# Remodelling a Nanobody Paratope against a Nucleotidyltransferase Active Site

Aspartate gives this site its character: three acidic side chains stand close together on neighbouring strands, and a binder that covers them must answer their negative charge. The target is a nucleotidyltransferase, possibly one domain of a longer protein; in this enzyme family, such aspartates typically hold the catalytic metal ions. The binder is a nanobody, a single antibody domain that makes contact mainly through three loops, CDR1, CDR2 and CDR3. Every structure and every outcome below is computed, not measured, so each statement about binding is a prediction.

Target sequence: MKLSKEDIQKIKTVLELSPVDKAYIFGSYARGDADMDSDIDILLELDYSQHIGLAFVKIKNDLEDILKKPVDLLTEKSISKHISSFIKSDKKLIYER

Starting nanobody sequence: QVQLQESGGGLVQAGSSLRLACAATGSDYILLITGWYRQAPGKQRGMVAIIVGKSTIKYADSVKGRFTISRDNAKNTVYLQMNSLKPEDTATYYCHAVLFGIGSDYFGDYDYWGQGTQVTVSS

Predicted complex (target, then binder):
């Protein structure tokens, strides 16, 4: 199972209003082997030149509301030293400001 | 501030099973990634299994088919079910959590390690 073009457009609509430079999908939805119980995995490159505040929480909530599925958000900063090779092989760019 | 509390290690015979648990304490964070790493004497700490959310999982090749990672978000607890244990699985097992802090005093990206729990598998 993969994200539809409509789902990707919904994601873009949320992210356009947010302090996000780029977004990628990864995990089962990026590989195409997701099932009905799979979370949508999204990696964000945040624009730290803006006030982030609670925007991370708002992005997560807005995405879950519009997609009607659980969303797992990561930040590029949090993954760079621990798991980046695992995610780099799967990730697909879906948004760039 | 977050602390990780591991449990479930011990001494077992080859072929046995163990279940490790790692509970994350505190509040005002979102858990992003949790995982288990292990370190045998004289070796570097290596990834065993990591989980994002409930279903995005990666295993080390040496444990695929034998170990299962899972996460209970209601309890902020990650588990490692270890089946068909081998002497080569003997190591200190460390819980690792990557999180986004949302509290007024700790906002942004953080990671934490547990103290480790010993798993010893005798032949």
């Amino acid at each position: 199972m993969k994200l539809s073009k409509e789902d990707i457009q919904k994601i873009k609509t949320v992210l356009e209003l947010s302090p996000v430079d780029k977004a990628y999908i990864f995990g089962s939805y990026a590989r195409g082997d997701a099932d009905m119980d799979s979370d949508i995995d999204i990696l964000l490159e945040l624009d730290y030149s803006q006030h982030i505040g609670l925007a991370f929480v708002k992005i997560k909530n807005d995405l879950e509301d519009i997609l009607k599925k659980p969303v797992d958000l990561l930040t590029e900063k949090s993954i760079s030293k621990h798991i980046s090779s695992f995610i780099k092989s799967d990730k697909k760019l879906i948004y760039e400001r | 501030q977050v602390q990780l509390q591991e449990s479930g290690g011990g001494l077992v015979q080859a072929g046995s099973s163990l279940r490790l648990a790692c509970a994350a304490t505190g509040s005002d964070y979102i858990l992003l990634i949790t995982g288990w790493y292990r370190q045998a004497p004289g070796k570097q700490r290596g990834m065993v299994a990591i989980i994002v959310g409930k279903s995005t999982i990666k295993y080390a090749d040496s444990v695929k088919g034998r170990f299962t990672i899972s996460r209970d978000n209601a309890k902020n607890t990650v588990y490692l079910q270890m089946n068909s244990l081998k002497p080569e699985d003997t190591a200190t097992y460390y819980c690792h959590a990557v999180l986004f802090g949302i509290g007024s005093d700790y906002f942004g990206d953080y990671d934490y390690w547990g103290q480790g729990t010993q798993v010893t598998v005798s032949s």

Numbering runs sequentially along each chain. The target's acidic cluster is Asp39, Asp41 and Asp72. Around it lie greasy residues, among them Phe56, Leu74, Ile83 and Phe86, and a more polar edge that includes Thr75, Ser78, Lys81 and His82. In the starting nanobody, CDR2 faces the aspartates, CDR1 leans on Phe56 and Leu74, and CDR3 spans from Phe56 to the polar edge. Each step below is compared with the parent sequence, the best design at that point.

## 1. Leu32Val + Thr56Ile

The first step joins Leu32Val in CDR1 to Thr56Ile in CDR2. The double mutant is far less likely to bind than the parent sequence, by the model, and is not kept. In the parent, Leu32 packs against target residues Phe56 and Leu74, while Thr56 hydrogen-bonds to Asp41. The model finds no reliable placement for the variant, so its new contacts are unknown. Isoleucine has no polar group in its side chain and cannot replace the bond to Asp41, which may contribute to the loss; the share due to Leu32Val is unresolved.

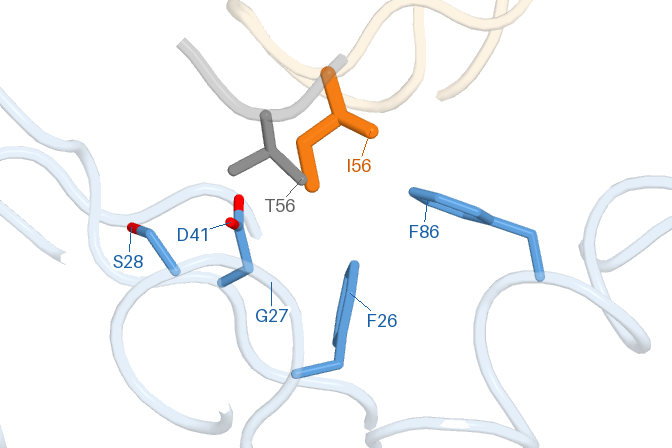
Close-up of Thr56Ile, with the old side chain in gray, the new one in orange, and target residues Phe26, Gly27, Ser28, Asp41 and Phe86 in blue. Here and below, any dashes link polar atoms that lie close in one sampled model; a bond that most other predictions lack is treated as absent in the text.

## 2. Asp109Thr + Asp111Thr

Two CDR3 aspartates change together: Asp109Thr and Asp111Thr. The pair is predicted to be damaging, and the parent sequence stands. Before the change, Asp109 hydrogen-bonds to the target's Tyr48 and Thr75 and packs along Lys77 and Ser78. Asp111 forms a salt bridge with Lys81 and touches His82. No dependable arrangement emerges for the mutant. Threonine is neutral, so the attraction to Lys81 probably weakens, although the two mutations cannot be judged separately.

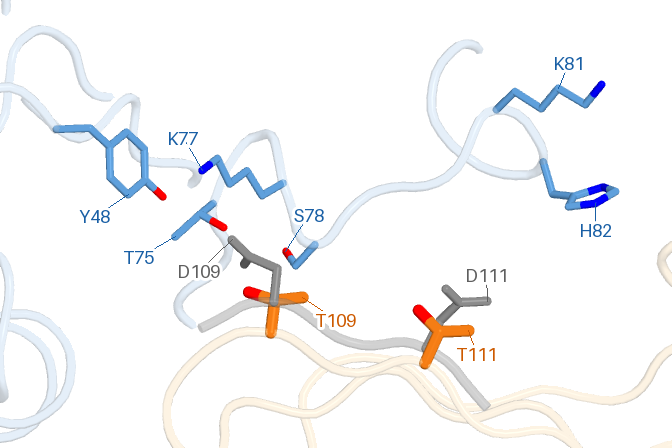
Close-up of Asp109Thr and Asp111Thr, with target residues Tyr48, Thr75, Lys77, Ser78, Lys81 and His82.

## 3. Gly53Leu

Gly53Leu acts alone, placing a large greasy side chain in CDR2 beside the acidic cluster. The model gives a predicted loss, and glycine is retained. In the parent sequence, Gly53 contributes through its backbone, which hydrogen-bonds to the target's Asp72. How Leu53 would sit is not resolved. One plausible reading is that the added bulk does not fit the existing arrangement of the loop.

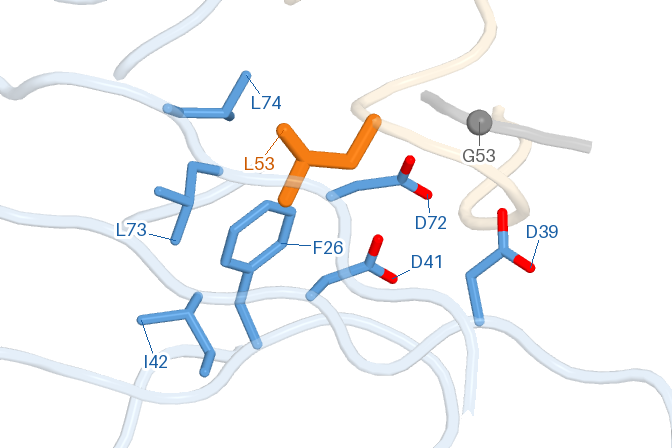
Close-up of Gly53Leu, the variant laid onto the earlier design's pose, with target residues Phe26, Asp39, Asp41, Ile42, Asp72, Leu73 and Leu74.

## 4. Ile33Pro + Thr56Ser

Here Ile33Pro in CDR1 accompanies Thr56Ser in CDR2. Together they are predicted to destabilize the complex strongly, and neither is carried forward. Ile33 packs on target residues Leu74 and Ile83 in the parent sequence; Thr56 hydrogen-bonds to Asp41. The variant's contacts cannot be read with any certainty. Serine keeps a hydroxyl group, so the more disruptive change may be proline, whose rigid ring restricts the loop. That remains an inference, since neither mutation is tested by itself.

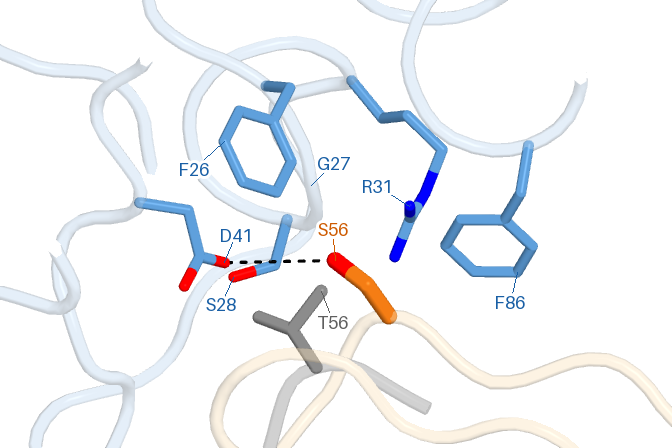
Close-up of Thr56Ser, with target residues Phe26, Gly27, Ser28, Arg31, Asp41 and Phe86.

## 5. Ser55Gly + Asp109Ile

This step combines Ser55Gly in CDR2 with Asp109Ile in CDR3. The result is a large predicted loss, and the parent sequence is unchanged. Ser55 normally hydrogen-bonds through its side chain to the backbone of the target's Asp39, and Asp109 bonds to Tyr48 and Thr75 at the other end of the interface. The mutant has no trustworthy pose. Neither glycine nor isoleucine has a polar side chain, so both sets of bonds are probably forfeited, in proportions the model leaves open.

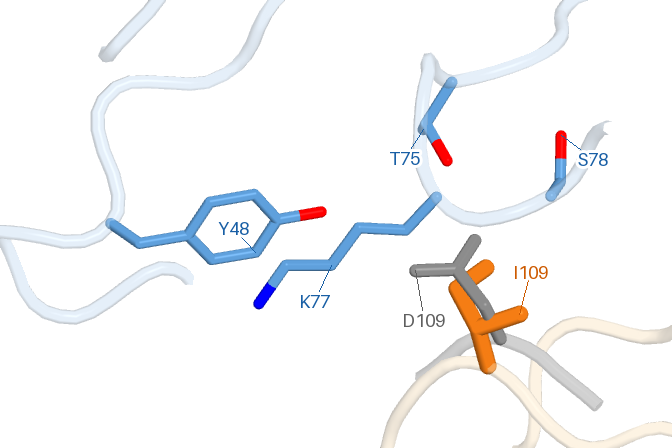
Close-up of Asp109Ile, with target residues Tyr48, Thr75, Lys77 and Ser78.

## 6. Lys54Tyr

Lys54Tyr is a single mutation in CDR2, exchanging a positive charge for an aromatic ring. The variant is less likely to bind, by the model, and lysine stays. In the parent sequence, the backbone of Lys54 hydrogen-bonds to the target's Asp39. Tyr54 instead bonds to Lys60 through its side chain and to Asp72 through its backbone, while also packing on Asp72. Nearby, Ser55 loses its bond to the backbone of Asp39 and Val52 leaves Asp72, though Phe100 gains contact with Ile52. The new contacts do not make up for the change, perhaps because tyrosine brings no positive charge to an acidic neighbourhood.

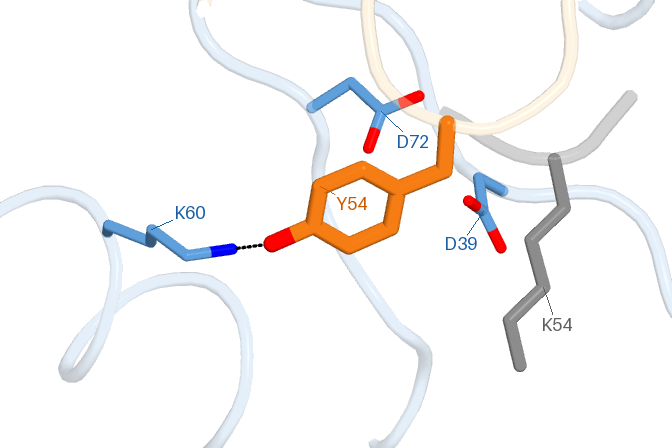
Close-up of Lys54Tyr, with target residues Asp39, Lys60 and Asp72.

## 7. Phe100Asn + Asp111Gly

Both mutations fall in CDR3: Phe100Asn and Asp111Gly. The pair is predicted to be severely damaging and is set aside. Phe100 packs against the target's Phe56 and Thr75, and Asp111 holds the salt bridge to Lys81. The variant's own contacts are undetermined. Asparagine is polar and smaller than phenylalanine, a poor match for greasy Phe56, while glycine removes the charge facing Lys81. Either effect could contribute, and the step does not separate them.

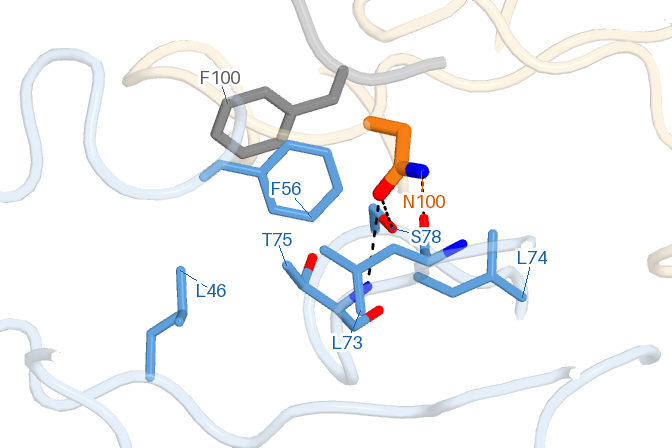
Close-up of Phe100Asn, with target residues Leu46, Phe56, Leu73, Leu74, Thr75 and Ser78.

## 8. Ser55Asp

Ser55Asp places a negative charge in CDR2, at the edge of the aspartate cluster. It is predicted to be tolerated, with no real change in either direction, so the parent sequence keeps serine. Asp55 preserves the hydrogen bond to the backbone of the target's Asp39 and adds a bond and packing to Ser38. The neighbouring Lys54 also gains a bond to the backbone of Asp37 and packs on Asp39. Yet Asp55 now lies near Asp39 and Asp41, and repulsion between like charges may cancel what the new contacts offer.

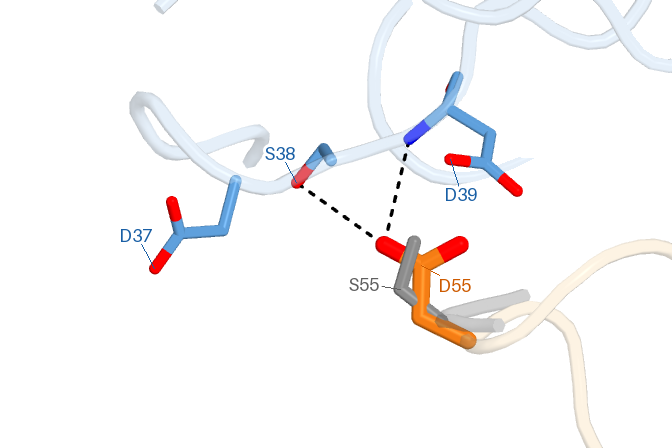
Close-up of Ser55Asp, with target residues Asp37, Ser38 and Asp39.

## 9. Leu32Trp + Phe107Trp

Two tryptophans enter at once, Leu32Trp in CDR1 and Phe107Trp in CDR3. The model predicts that they strongly destabilize the complex, and both are dropped. In the parent sequence, Leu32 rests on the target's Phe56 and Leu74, while Phe107 packs on Ile52 and Gly53. The placement of the new rings is uncertain. Tryptophan is larger than either residue it replaces, so crowding is a possible cause, but the contacts cannot show at which position.

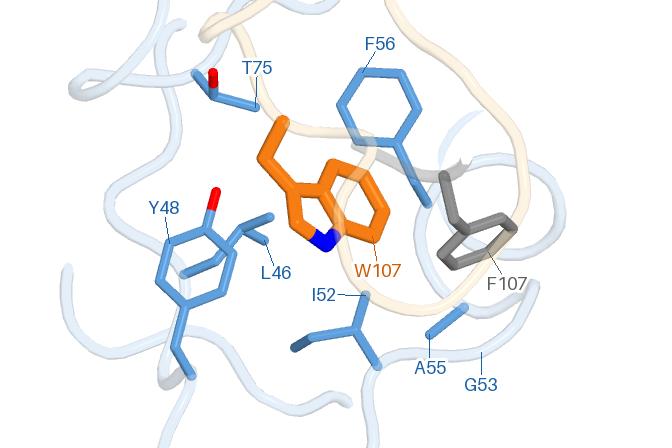
Close-up of Phe107Trp, the variant laid onto the earlier design's pose, with target residues Leu46, Tyr48, Ile52, Gly53, Ala55, Phe56 and Thr75.

## 10. Gly53Ala

Gly53Ala tests the smallest side chain that can be added to glycine in CDR2. It too is predicted to be damaging, and Gly53 remains. The parent residue meets the target's Asp72 through a backbone hydrogen bond, which alanine could in principle also form. The model does not settle on a pose that would show whether it does. Together with Gly53Leu, the result suggests that this loop, in this parent, has little room for a side chain.

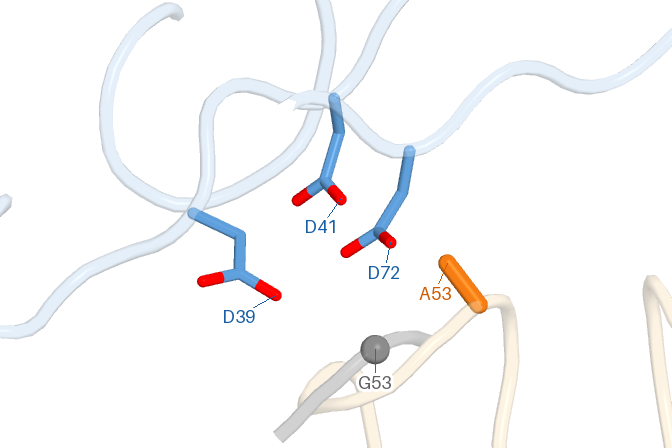
Close-up of Gly53Ala, with target residues Asp39, Asp41 and Asp72.

## 11. Thr56Met + Asp111Asn

Thr56Met in CDR2 is paired with Asp111Asn in CDR3. This combination yields a predicted loss, so the parent sequence is retained. The residues replaced are Thr56, which hydrogen-bonds to the target's Asp41, and Asp111, which forms the salt bridge with Lys81. The mutant interface is not clearly defined. Asparagine resembles aspartate in size but is uncharged, so the salt bridge cannot survive; how much this matters beside Thr56Met is unknown.

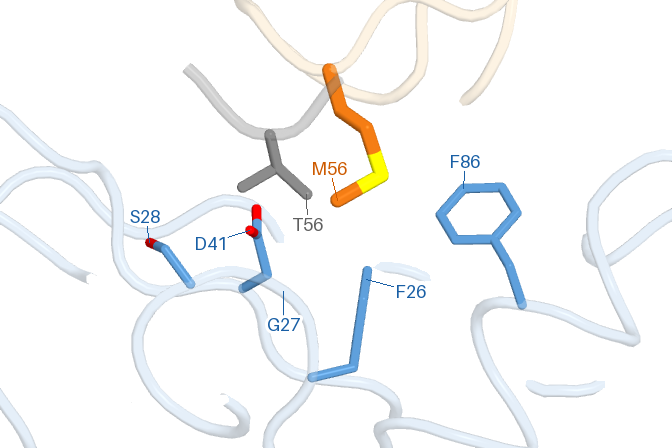
Close-up of Thr56Met, with target residues Phe26, Gly27, Ser28, Asp41 and Phe86.

## 12. Leu32Ile + Lys58Leu

Leu32Ile in CDR1 is joined by Lys58Leu in CDR2. The double mutant is less likely to bind, by the model, and is discarded. Leu32 packs on the target's Phe56 and Leu74; Lys58 lies against Phe86. Again, no firm set of new contacts is available. The old ones do not explain the result either, because isoleucine and leucine are both greasy enough to pack on such neighbours.

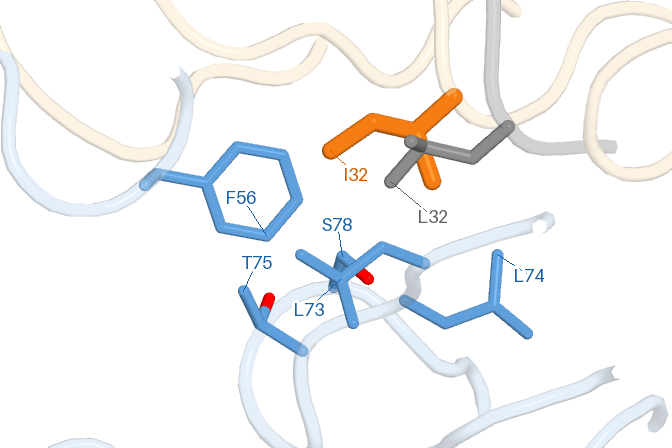
Close-up of Leu32Ile, with target residues Phe56, Leu73, Leu74, Thr75 and Ser78.

## 13. Ile30Met + Thr56Asn

This step brings together Ile30Met in CDR1 and Thr56Asn in CDR2. The pair is predicted to be advantageous, and both mutations enter the parent sequence. Met30 keeps Ile30's packing on the target's Phe56 and Val57 and extends it to Lys60. Asn56 retains the hydrogen bond to Asp41 while shifting its packing to Phe86. The surroundings adjust: Val52 exchanges Asp72 for Ile83, Ile33 loses Leu74, and the backbone bond of Lys54 moves from Asp39 to Asp72. A polar side chain at position 56 suits Asp41, but the gain belongs to the pair.

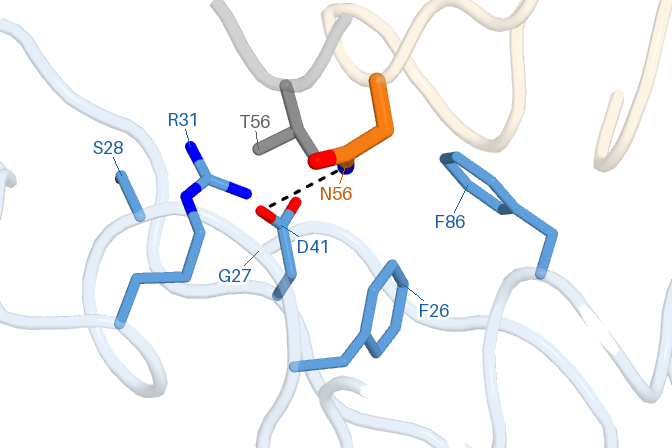
Close-up of Thr56Asn, with target residues Phe26, Gly27, Ser28, Arg31, Asp41 and Phe86.

## 14. Leu32Gln + Gly53Leu

Leu32Gln in CDR1 accompanies Gly53Leu in CDR2, now in the parent carrying Met30 and Asn56. The two are predicted to stabilize the complex, and both are adopted. Gln32 gives up Leu32's contact with the target's Phe56 but hydrogen-bonds to the backbone of Leu73 and Thr75 and to the side chains of Thr75 and Ser78. Leu53 packs across Phe26, Asp41, Asp72, Leu73 and Leu74, where Gly53 makes only marginal contact. Lys54 also forms a salt bridge with Asp72. Gly53Leu alone is unfavourable in the starting sequence, so its effect appears to depend on context; whether Gln32 or the earlier mutations make the difference is not isolated.

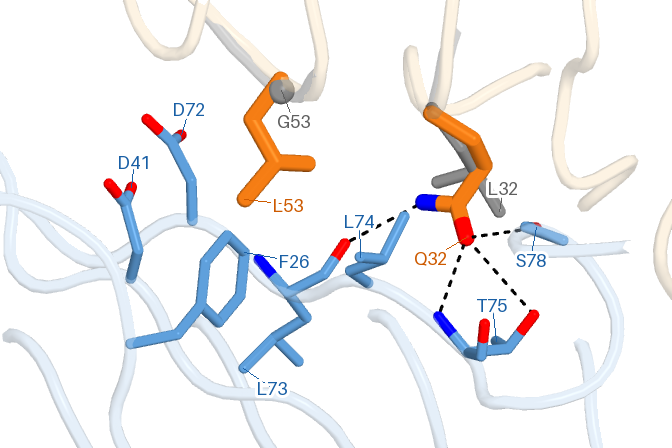
Close-up of Leu32Gln and Gly53Leu, with target residues Phe26, Asp41, Asp72, Leu73, Leu74, Thr75 and Ser78.

## 15. Leu53Gly + Asp109Pro

Leu53Gly restores the original CDR2 glycine, while Asp109Pro alters CDR3. Together they give a predicted loss, and the parent sequence keeps Leu53 and Asp109. Gly53 gives up nearly all of leucine's packing around the target's Asp72 and Leu74. Pro109 still packs on Lys77 and Ser78, but the hydrogen bonds of Asp109 to Tyr48, Thr75 and Ser78 disappear. A new bond from Asp111 to His82 does not rescue the design. Proline's side chain cannot hydrogen-bond, which may explain part of the loss, with the remainder perhaps due to the missing leucine.

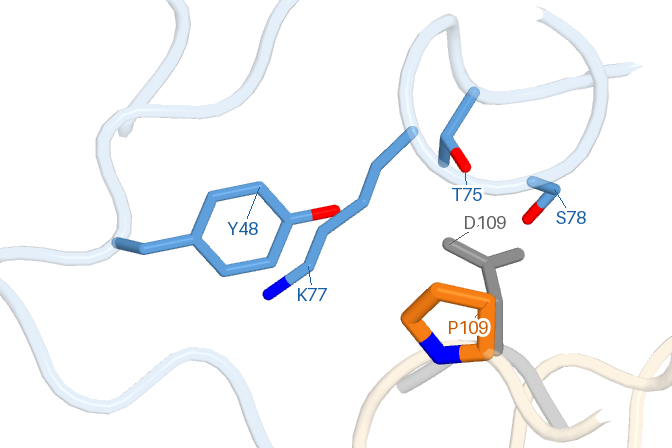
Close-up of Asp109Pro, with target residues Tyr48, Thr75, Lys77 and Ser78.

## 16. Ile33His

Ile33His is a lone mutation in CDR1, replacing a greasy side chain with a polar, aromatic one. The variant is more likely to bind, by the model, and His33 joins the parent sequence. Ile33 packs on the target's Ser78, Ile79 and Ile83. His33 keeps the contact with Ile83 and hydrogen-bonds to the backbone of Ser78. Elsewhere, Met47 reaches His82 and Lys58 bonds to the backbone of His82, although Asp109 loses its bond to Ser78. Histidine's ability to combine packing with hydrogen bonding probably suits this mixed surface.

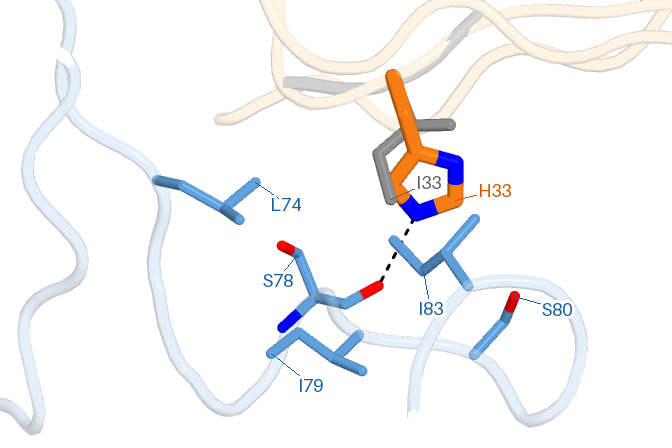
Close-up of Ile33His, with target residues Leu74, Ser78, Ile79, Ser80 and Ile83.

## 17. Val98Leu + Phe100Leu

Val98Leu and Phe100Leu both reshape CDR3 with leucine. The model reports a predicted gain, and both changes are carried forward. Leu98 packs on the target's Ser78, as Val98 does. Leu100 holds on to Phe56 and Thr75 but gives up Leu46. Meanwhile Ile102 reaches Leu54 and Phe56, and the backbone of Ser104 hydrogen-bonds to His51. Leucine is smaller than phenylalanine, so Leu100 may leave room for the loop to settle, though the step does not divide the gain between the two mutations.

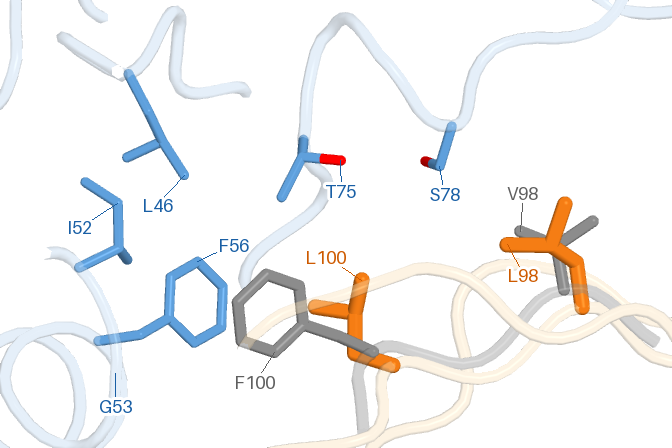
Close-up of Phe100Leu and Val98Leu, with target residues Leu46, Ile52, Gly53, Phe56, Thr75 and Ser78.

## 18. Lys54Arg

Lys54Arg exchanges one positively charged CDR2 residue for another. It is predicted to be neutral, and the parent sequence keeps lysine. Lys54 forms salt bridges with the target's Asp39 and Asp72 and packs on Asp72. Arg54 retains both contacts with Asp72 but loses the bridge to Asp39. In CDR3, Asp109 gains packing on Ser78 as Leu98 loses it. The preserved positive charge probably accounts for the similar result.

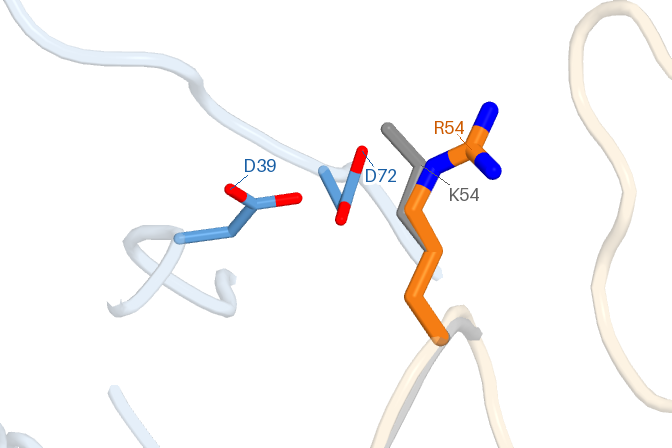
Close-up of Lys54Arg, with target residues Asp39 and Asp72.

## The resulting design

The best design overall is the parent sequence left after these steps. It carries Ile30Met, Leu32Gln, Ile33His, Gly53Leu, Thr56Asn, Val98Leu and Phe100Leu, and is predicted to bind far better than the starting nanobody. Its modelled interface is well defined, but whether it binds in reality is unknown.

Final nanobody sequence: QVQLQESGGGLVQAGSSLRLACAATGSDYMLQHTGWYRQAPGKQRGMVAIIVLKSNIKYADSVKGRFTISRDNAKNTVYLQMNSLKPEDTATYYCHALLLGIGSDYFGDYDYWGQGTQVTVSS

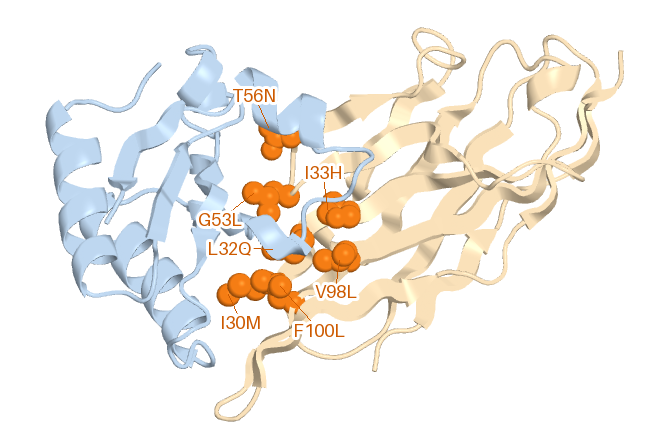
The whole final complex, with the target in pale blue, the binder in pale orange, and the side chains that differ from the start as orange spheres.

## What this target wants from a binder

The predictions favor a CDR2 that answers the aspartates with positive charge and hydrogen bonds. At position 54, lysine and arginine perform alike, while tyrosine is unfavourable in the starting sequence. Position 56 appears to want a polar side chain that reaches Asp41: asparagine succeeds alongside Met30, whereas isoleucine, methionine and serine all fail in company with other mutations. An extra negative charge at position 55 brings no predicted benefit. Position 53 depends on context, with glycine preferred at the start and leucine accepted beside Gln32 in a later parent.

In CDR1, His33 has the clearest support, because it is tested alone; it pairs a bond to the backbone of Ser78 with packing on Ile83. Gln32 matches the polar groups around Leu73, Thr75 and Ser78, although its gain is shared with Leu53. Met30 supplies greasy contact with Phe56 and Val57, again as half of a pair.

CDR3 calls for medium-sized greasy side chains towards Phe56 and Ser78, as Leu98 and Leu100 provide together. Its acidic residues are best left in place: every replacement tried at Asp109 or Asp111 accompanies a predicted loss, though always with a second mutation. The designs to avoid, on this evidence, are those that strip charge from Lys54 or Asp111, put proline at position 33 or 109, or add tryptophan at positions 32 and 107 together.